Biochemist: The target is a histidine kinase/HSP90-like ATPase domain-containing protein from Bacteroidota.

Target sequence: MEETIIEIGTNYMDFVSKFHRTIRNQKIMLVYEGEITQTITKAFSSMTEQNFEDSTDSPTTQKRVYHVMVECLQNVAKHADDELTGQPELPGRGIFMISNNENVYTVTTGNIIANEKIEIIKTMIDKFNALNPEEIKEEYKKMIKESRLSEKAGAGLGFIDIVKKTGNKIEYYFDKVNDKTSFFIQKSVINRD

Starting binder sequence: SSRPRLYLRGPREKVKRMLDAFKRVLREEAEEAEGEERERIEEILDQVSGYIYDDDNMELFVF

Co-folded model of the target and the binder:
Amino acid sequence: MEETIIEIGTNYMDFVSKFHRTIRNQKIMLVYEGEITQTITKAFSSMTEQNFEDSTDSPTTQKRVYHVMVECLQNVAKHADDELTGQPELPGRGIFMISNNENVYTVTTGNIIANEKIEIIKTMIDKFNALNPEEIKEEYKKMIKESRLSEKAGAGLGFIDIVKKTGNKIEYYFDKVNDKTSFFIQKSVINRD
Amino acid sequence: SSRPRLYLRGPREKVKRMLDAFKRVLREEAEEAEGEERERIEEILDQVSGYIYDDDNMELFVF
């Protein structure tokens, strides 16, 4: 923890103070940073089941959190790029966060992507965010049918599935890292009962 | 660092059950894995440690 923050231009004591406030203010319950593999995704799935054992959330809400988590982790695993080269990183690496309050669960991921991917990702998310629930259902059906015809046609299925299941827009942000890469942050909100 | 980092916050007993479930899956996967993959999973298991605070808002850090 200490060494990571020293490199971002703040002293360690200032970092500790800001980190504490951020975790409390954002109601963060889980942060993971590292390689995201199928094994890690399975481990977090099991952890999520324990999170809901004594929960008052409906089974539908629990399933939505579970599904959104899996989609987000799979996106990092499959699409994260190397910071220096912009080439695919296998296994993918990134940050994964869950927060919750009385109203919502929030699932957030962050990973490096090649700068050439930014416009494609923006265009897909903005398109799906602009659709109403009926339009989302129709676009999803179309994309599923097209994905059976070609693997390339299946791009963006994770994003539209998240919008479909949550009924909420995907929030995103791109933070430039260097000439080849940016840090892509994606946030999804799941309403609680 | 390339090491995984994990933070988990909540009531003590819930955090313990959640971490135990996470670790159990990793152990099962390691038992069925071979060679380098097994070593990677076992490394993650070894590094999953931290503090468990005895209050309603427990925190666990992985170093």

Structural biologist: All structures and binding changes here are computed, by a model that scores predicted interfaces, rather than measured.

Biochemist: What does F22D do, in the binder's first helix?

Structural biologist: It is far inferior to the starting design by the score. Binder F22 rests against the target's A43, F44 and M47, a nonpolar helical patch. With aspartate, the model cannot place the binder reliably. Burying a charge there would cost hydration while also giving up the ring's contacts, which probably explains the loss.

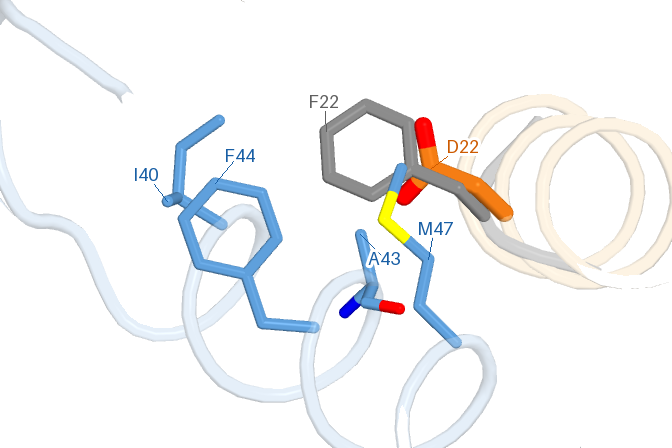
Binder F22D near target I40, A43, F44 and M47, with the old side chain gray, the new one orange and the target's residues blue. Each close-up shows one of several predicted models, with close polar atoms joined by dashes; the discussion ignores those that don't recur across predictions.

Biochemist: And the neighboring substitution, A21L?

Structural biologist: By the score, that too is far inferior. The binder's small A21 sits against target S46, and the leucine variant has no dependable predicted arrangement. I infer that the helices approach too closely here for a bigger side chain.

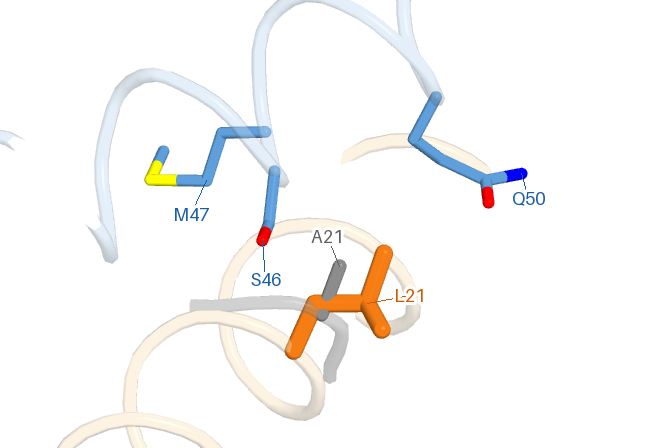
Binder A21L with target S46, M47 and Q50.

Biochemist: How does L6K fare, on the binder's first strand?

Structural biologist: It comes out inferior by the score. Binder L6 nestles against the target's aromatic Y32 and F44, while the lysine variant's placement is uncertain. A charged tip is likely a poor replacement for leucine's branched hydrocarbon between those rings.

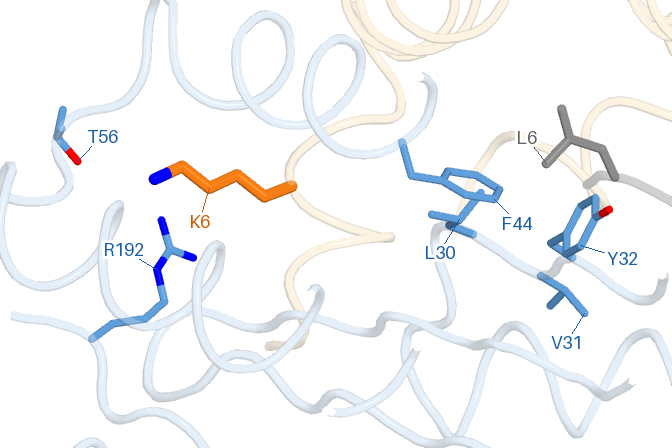
Binder L6K, laid onto the earlier design's pose, with target L30, V31, Y32 and F44 among the residues drawn.

Biochemist: What about lysine one position along, Y7K?

Structural biologist: The score rates it inferior. Binder Y7 lays its ring against target I23 and V31 and forms a backbone hydrogen bond with V31. Lysine could in principle keep that bond, yet no trustworthy complex emerges, suggesting that the ring's nonpolar contact matters as well.

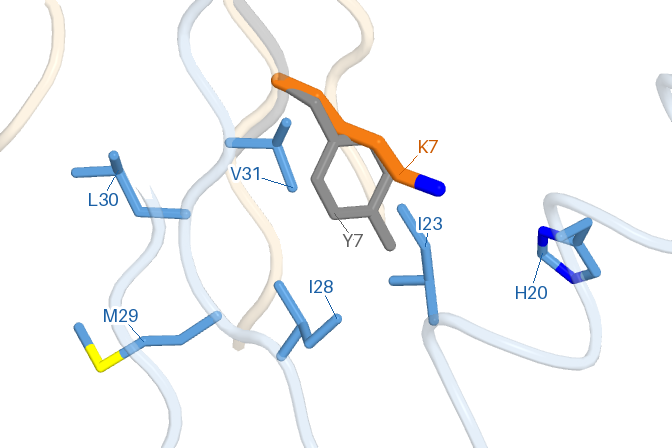
Binder Y7K beside target residues including I23, M29 and V31.

Biochemist: In the binder's second helix, what happens with I44G?

Structural biologist: That variant is inferior by the score. Binder I44 touches target I40, whereas glycine makes no consistent contact with the target. Losing that hydrophobic pairing may be the cause, though glycine also tends to destabilize helices.

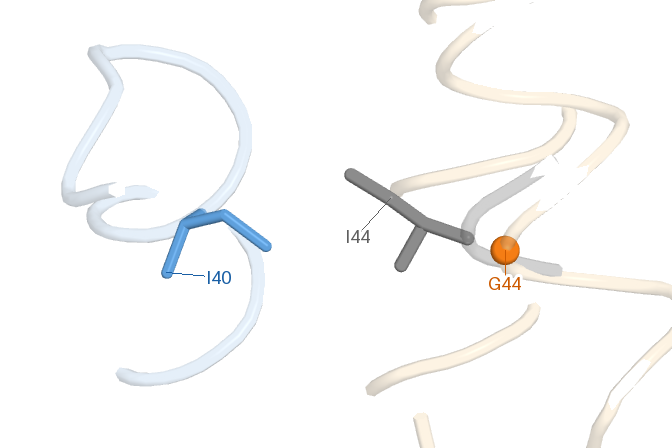
Binder I44G and target I40.

Biochemist: How does F22Q compare?

Structural biologist: It is inferior by a wide margin on the score, so the starting design remains the incumbent. Phenylalanine's fit against target A43, F44 and M47 again gives way to an uncertain complex. Since neutral glutamine also fares badly, charge alone cannot be the explanation. The patch seems to need a large nonpolar partner.

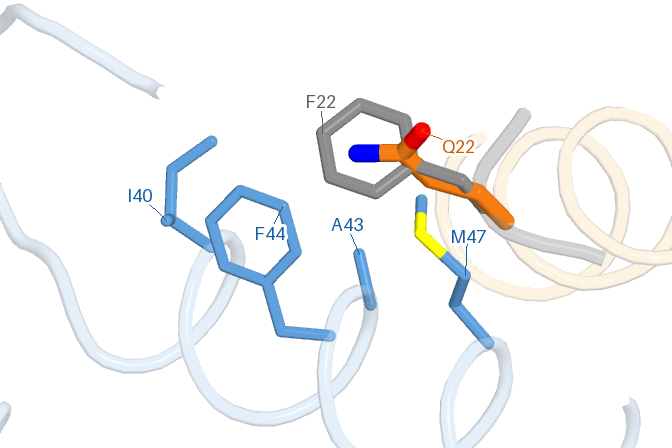
Binder F22Q facing target I40, A43, F44 and M47.

Biochemist: What comes of L8W, on the first strand?

Structural biologist: The result is inferior by the score. Binder L8 fits against target L30 and M47, where a strand meets a helix. With tryptophan the model settles on no reliable docking, perhaps because the rigid double ring is too large for that space.

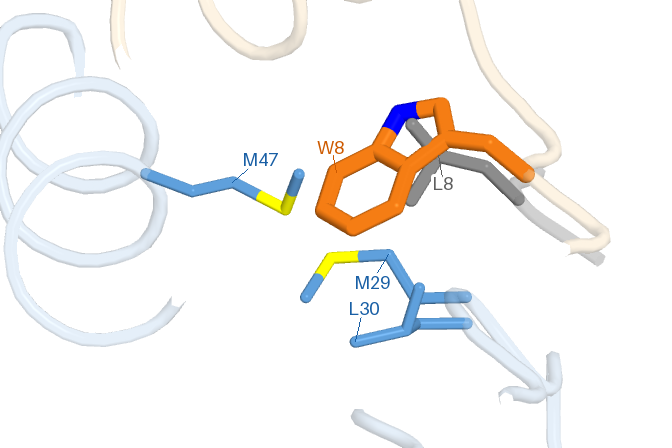
Binder L8W with target M29, L30 and M47.

Biochemist: And R5F, on the same strand?

Structural biologist: It is far superior by the score and becomes the incumbent. Binder R5 offers a backbone hydrogen bond to target E33. Phenylalanine keeps it and adds contact with target F19. Elsewhere, binder Y7 also reaches F19, binder Y51 hydrogen-bonds to target Y12, and binder Y53 meets target H20. The gain plausibly comes from covering more nonpolar surface without disturbing the strand pairing.

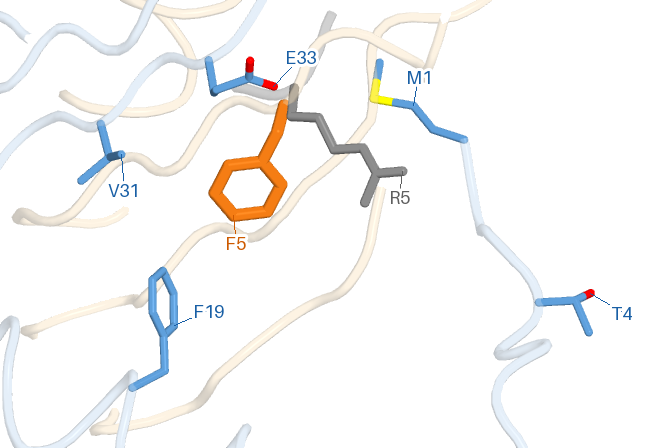
Binder R5F with target residues including F19, V31 and E33.

Biochemist: With F5 in place, what does M18L do in the first helix?

Structural biologist: The score puts it far inferior to the incumbent. Leucine touches the same target residues as methionine, M47, Q50 and N51, so the local contacts don't explain this. Farther away, binder R3 gains a backbone hydrogen bond to target R93, but binder F5 and Y7 lose target F19, and binder Y51 loses target Y12. Possibly the branched side chain shifts how the binder sits.

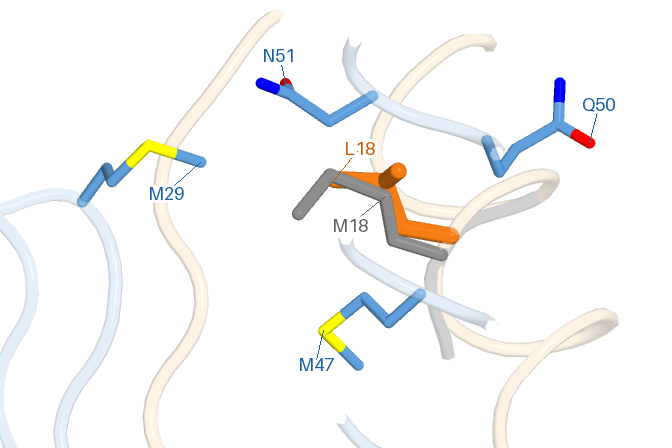
Binder M18L with target M29, M47, Q50 and N51.

Biochemist: What about R9I, on the first strand?

Structural biologist: It proves inferior by the score. Binder R9 lies against target R24 and M29, despite sharing R24's positive charge. Isoleucine keeps the M29 contact and backbone bond, and trades R24 for target I23. Binder R40 gains a salt bridge to target E35, but binder F5, Y51 and Y53 lose their respective target partners F19, Y12 and H20. Any relief from charge repulsion apparently fails to compensate.

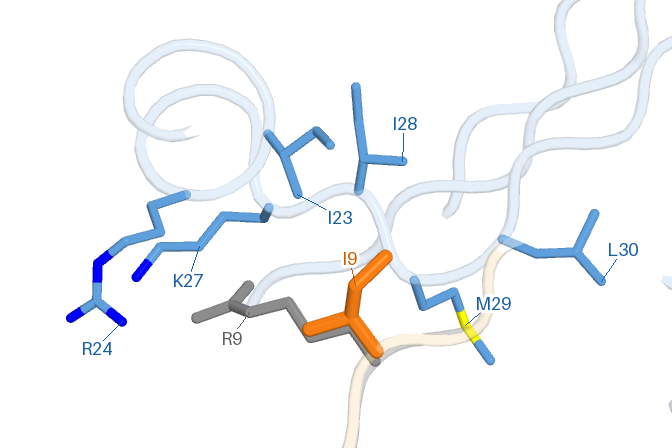
Binder R9I among target residues including I23, R24, I28 and M29.

Biochemist: How does the incumbent respond to L6E?

Structural biologist: It becomes far inferior by the score. Glutamate gives up leucine's contacts with target Y32 and F44. It instead touches target V31, pairs with its backbone, and lies near the likewise negative target E33. Binder F5 leaves target F19 and E33 for F44 and M47. The strand appears to slip out of register, perhaps to keep the charge out of the nonpolar site.

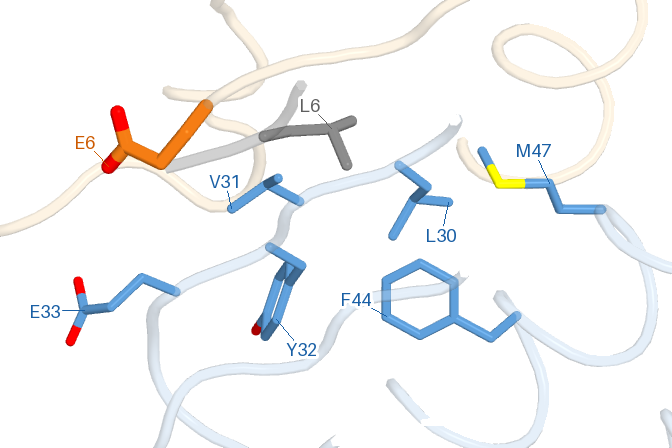
Binder L6E with target residues including V31, Y32, E33 and F44.

Biochemist: And L6A?

Structural biologist: Again, far inferior by the score. Alanine only grazes target V31 and Y32 and no longer reaches F44. Binder Y7, Y51 and Y53 also lose target F19, Y12 and H20. Taken with lysine and glutamate, this suggests that position 6 needs both nonpolar character and enough bulk.

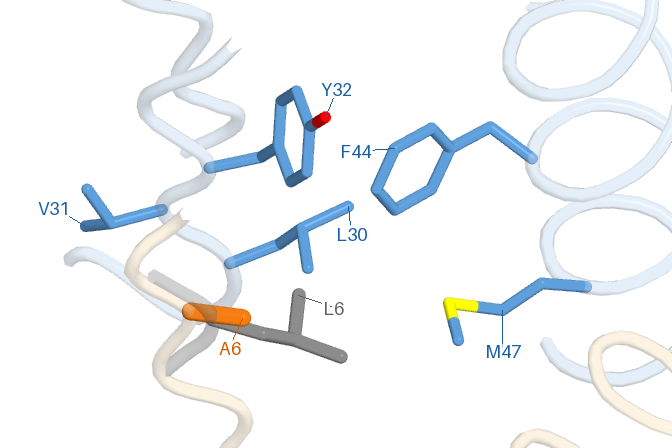
Binder L6A with target L30, V31, Y32, F44 and M47.

Biochemist: What does R3D do, in the binder's opening loop?

Structural biologist: By the score it is inferior. Binder R3 just brushes target E33 and R93, and aspartate brushes only R93, without forming a salt bridge. The same contacts from binder Y7, Y51 and Y53 disappear. Such faint local contacts offer no clear explanation.

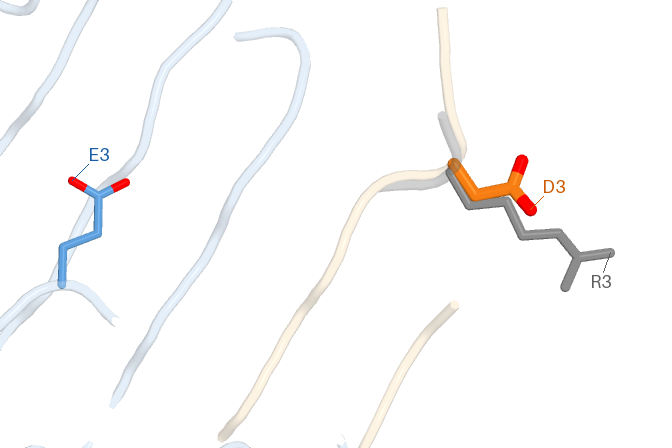
Binder R3D and target E3.

Biochemist: How about I52V, on the binder's second strand?

Structural biologist: This one is superior by the score, and the incumbent now carries R5F+I52V. Neither isoleucine nor valine consistently touches the target, so the effect is presumably indirect. Binder Y7 exchanges target F19 for M29, and binder E59 now contacts and hydrogen-bonds to target H20. Meanwhile, the bonds from binder S2 to target R93 and binder Y51 to target Y12 are lost. The smaller side chain may let the binder's sheet settle differently.

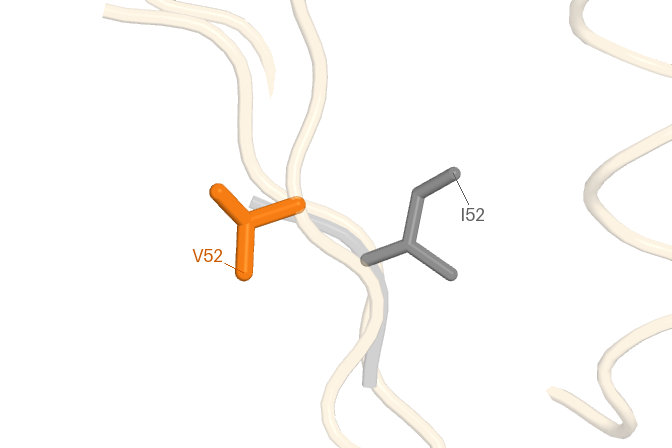
Binder I52V, with the old binder laid onto the new pose and no target residue near enough to draw.

Biochemist: What happens with Y7W?

Structural biologist: The variant is inferior to the incumbent by the score. Tryptophan keeps tyrosine's contacts with target I23, M29 and V31, including the backbone bond, and adds I28. Binder S2 regains target R93. However, binder R9 loses its hydrogen bond to the backbone of target I28, and binder E59 loses target H20. The larger ring may gain its contact by displacing its neighbors.

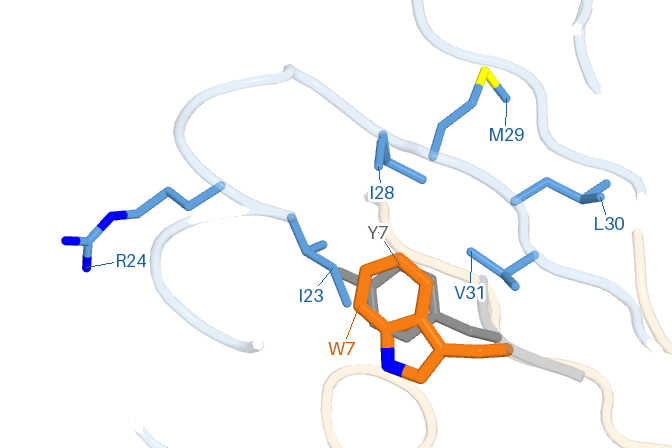
Binder Y7W with target residues including I23, I28, M29 and V31.

Biochemist: And P4I, just before the first strand?

Structural biologist: The score finds it superior, so it is carried forward. Isoleucine rests against target Y32 as proline does, and binder I44 gains contact with target E35. The contacts don't establish the reason, but isoleucine favors extended backbone shapes and may suit the entry into the strand.

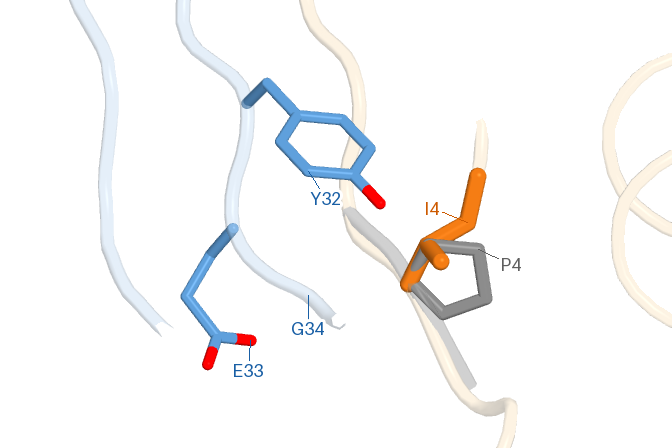
Binder P4I beside target Y32, E33 and G34.

Biochemist: Which design is best overall?

Structural biologist: The one with P4I+R5F+I52V. It is far superior to the start by the score, and its interface is predicted with confidence.

Final binder sequence: SSRIFLYLRGPREKVKRMLDAFKRVLREEAEEAEGEERERIEEILDQVSGYVYDDDNMELFVF

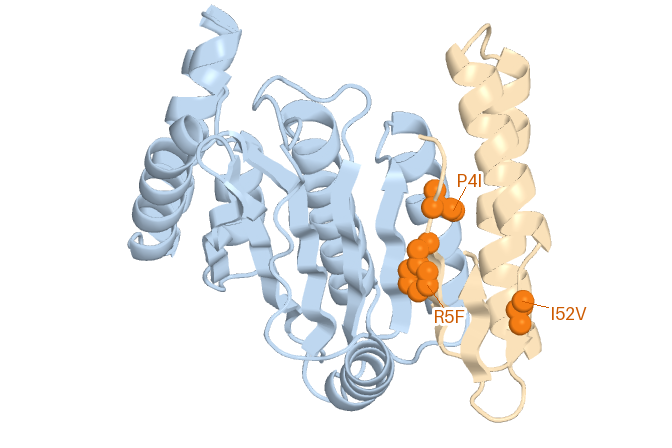
The whole final complex, with the target pale blue, the binder pale orange and the side chains that differ from the start as orange spheres.

Biochemist: So what does this target want from a binder?

Structural biologist: The predictions favor a strand that pairs with the target's sheet, with binder F5, Y7 and R9 forming backbone bonds to target E33, V31 and M29. Along it, they prefer isoleucine at binder position 4, phenylalanine at 5, tyrosine at 7, arginine at 9, and leucines at 6 and 8 to fill the space by target L30, Y32, F44 and M47. F5 ends up against target V31, so its contact with F19 appears dispensable.

Against the target's helix, they favor a small residue at binder position 21, flexible methionine at 18 and a large nonpolar side chain at 22. Binder I44 covers target I40, and valine at binder position 52 seems to help indirectly. Modelled salt bridges join binder R17, E29, R40 and E59 to target D54, K42, E35 and R24 respectively, though no variant tests them directly.

The substitutions expected to weaken binding put charged or polar residues at binder positions 6, 7 or 22, remove bulk at 6 or 44, add bulk at 7, 8 or 21, or introduce aspartate at 3, isoleucine at 9 or leucine at 18. Nonpolar side chains are favored where their size and shape fit the target.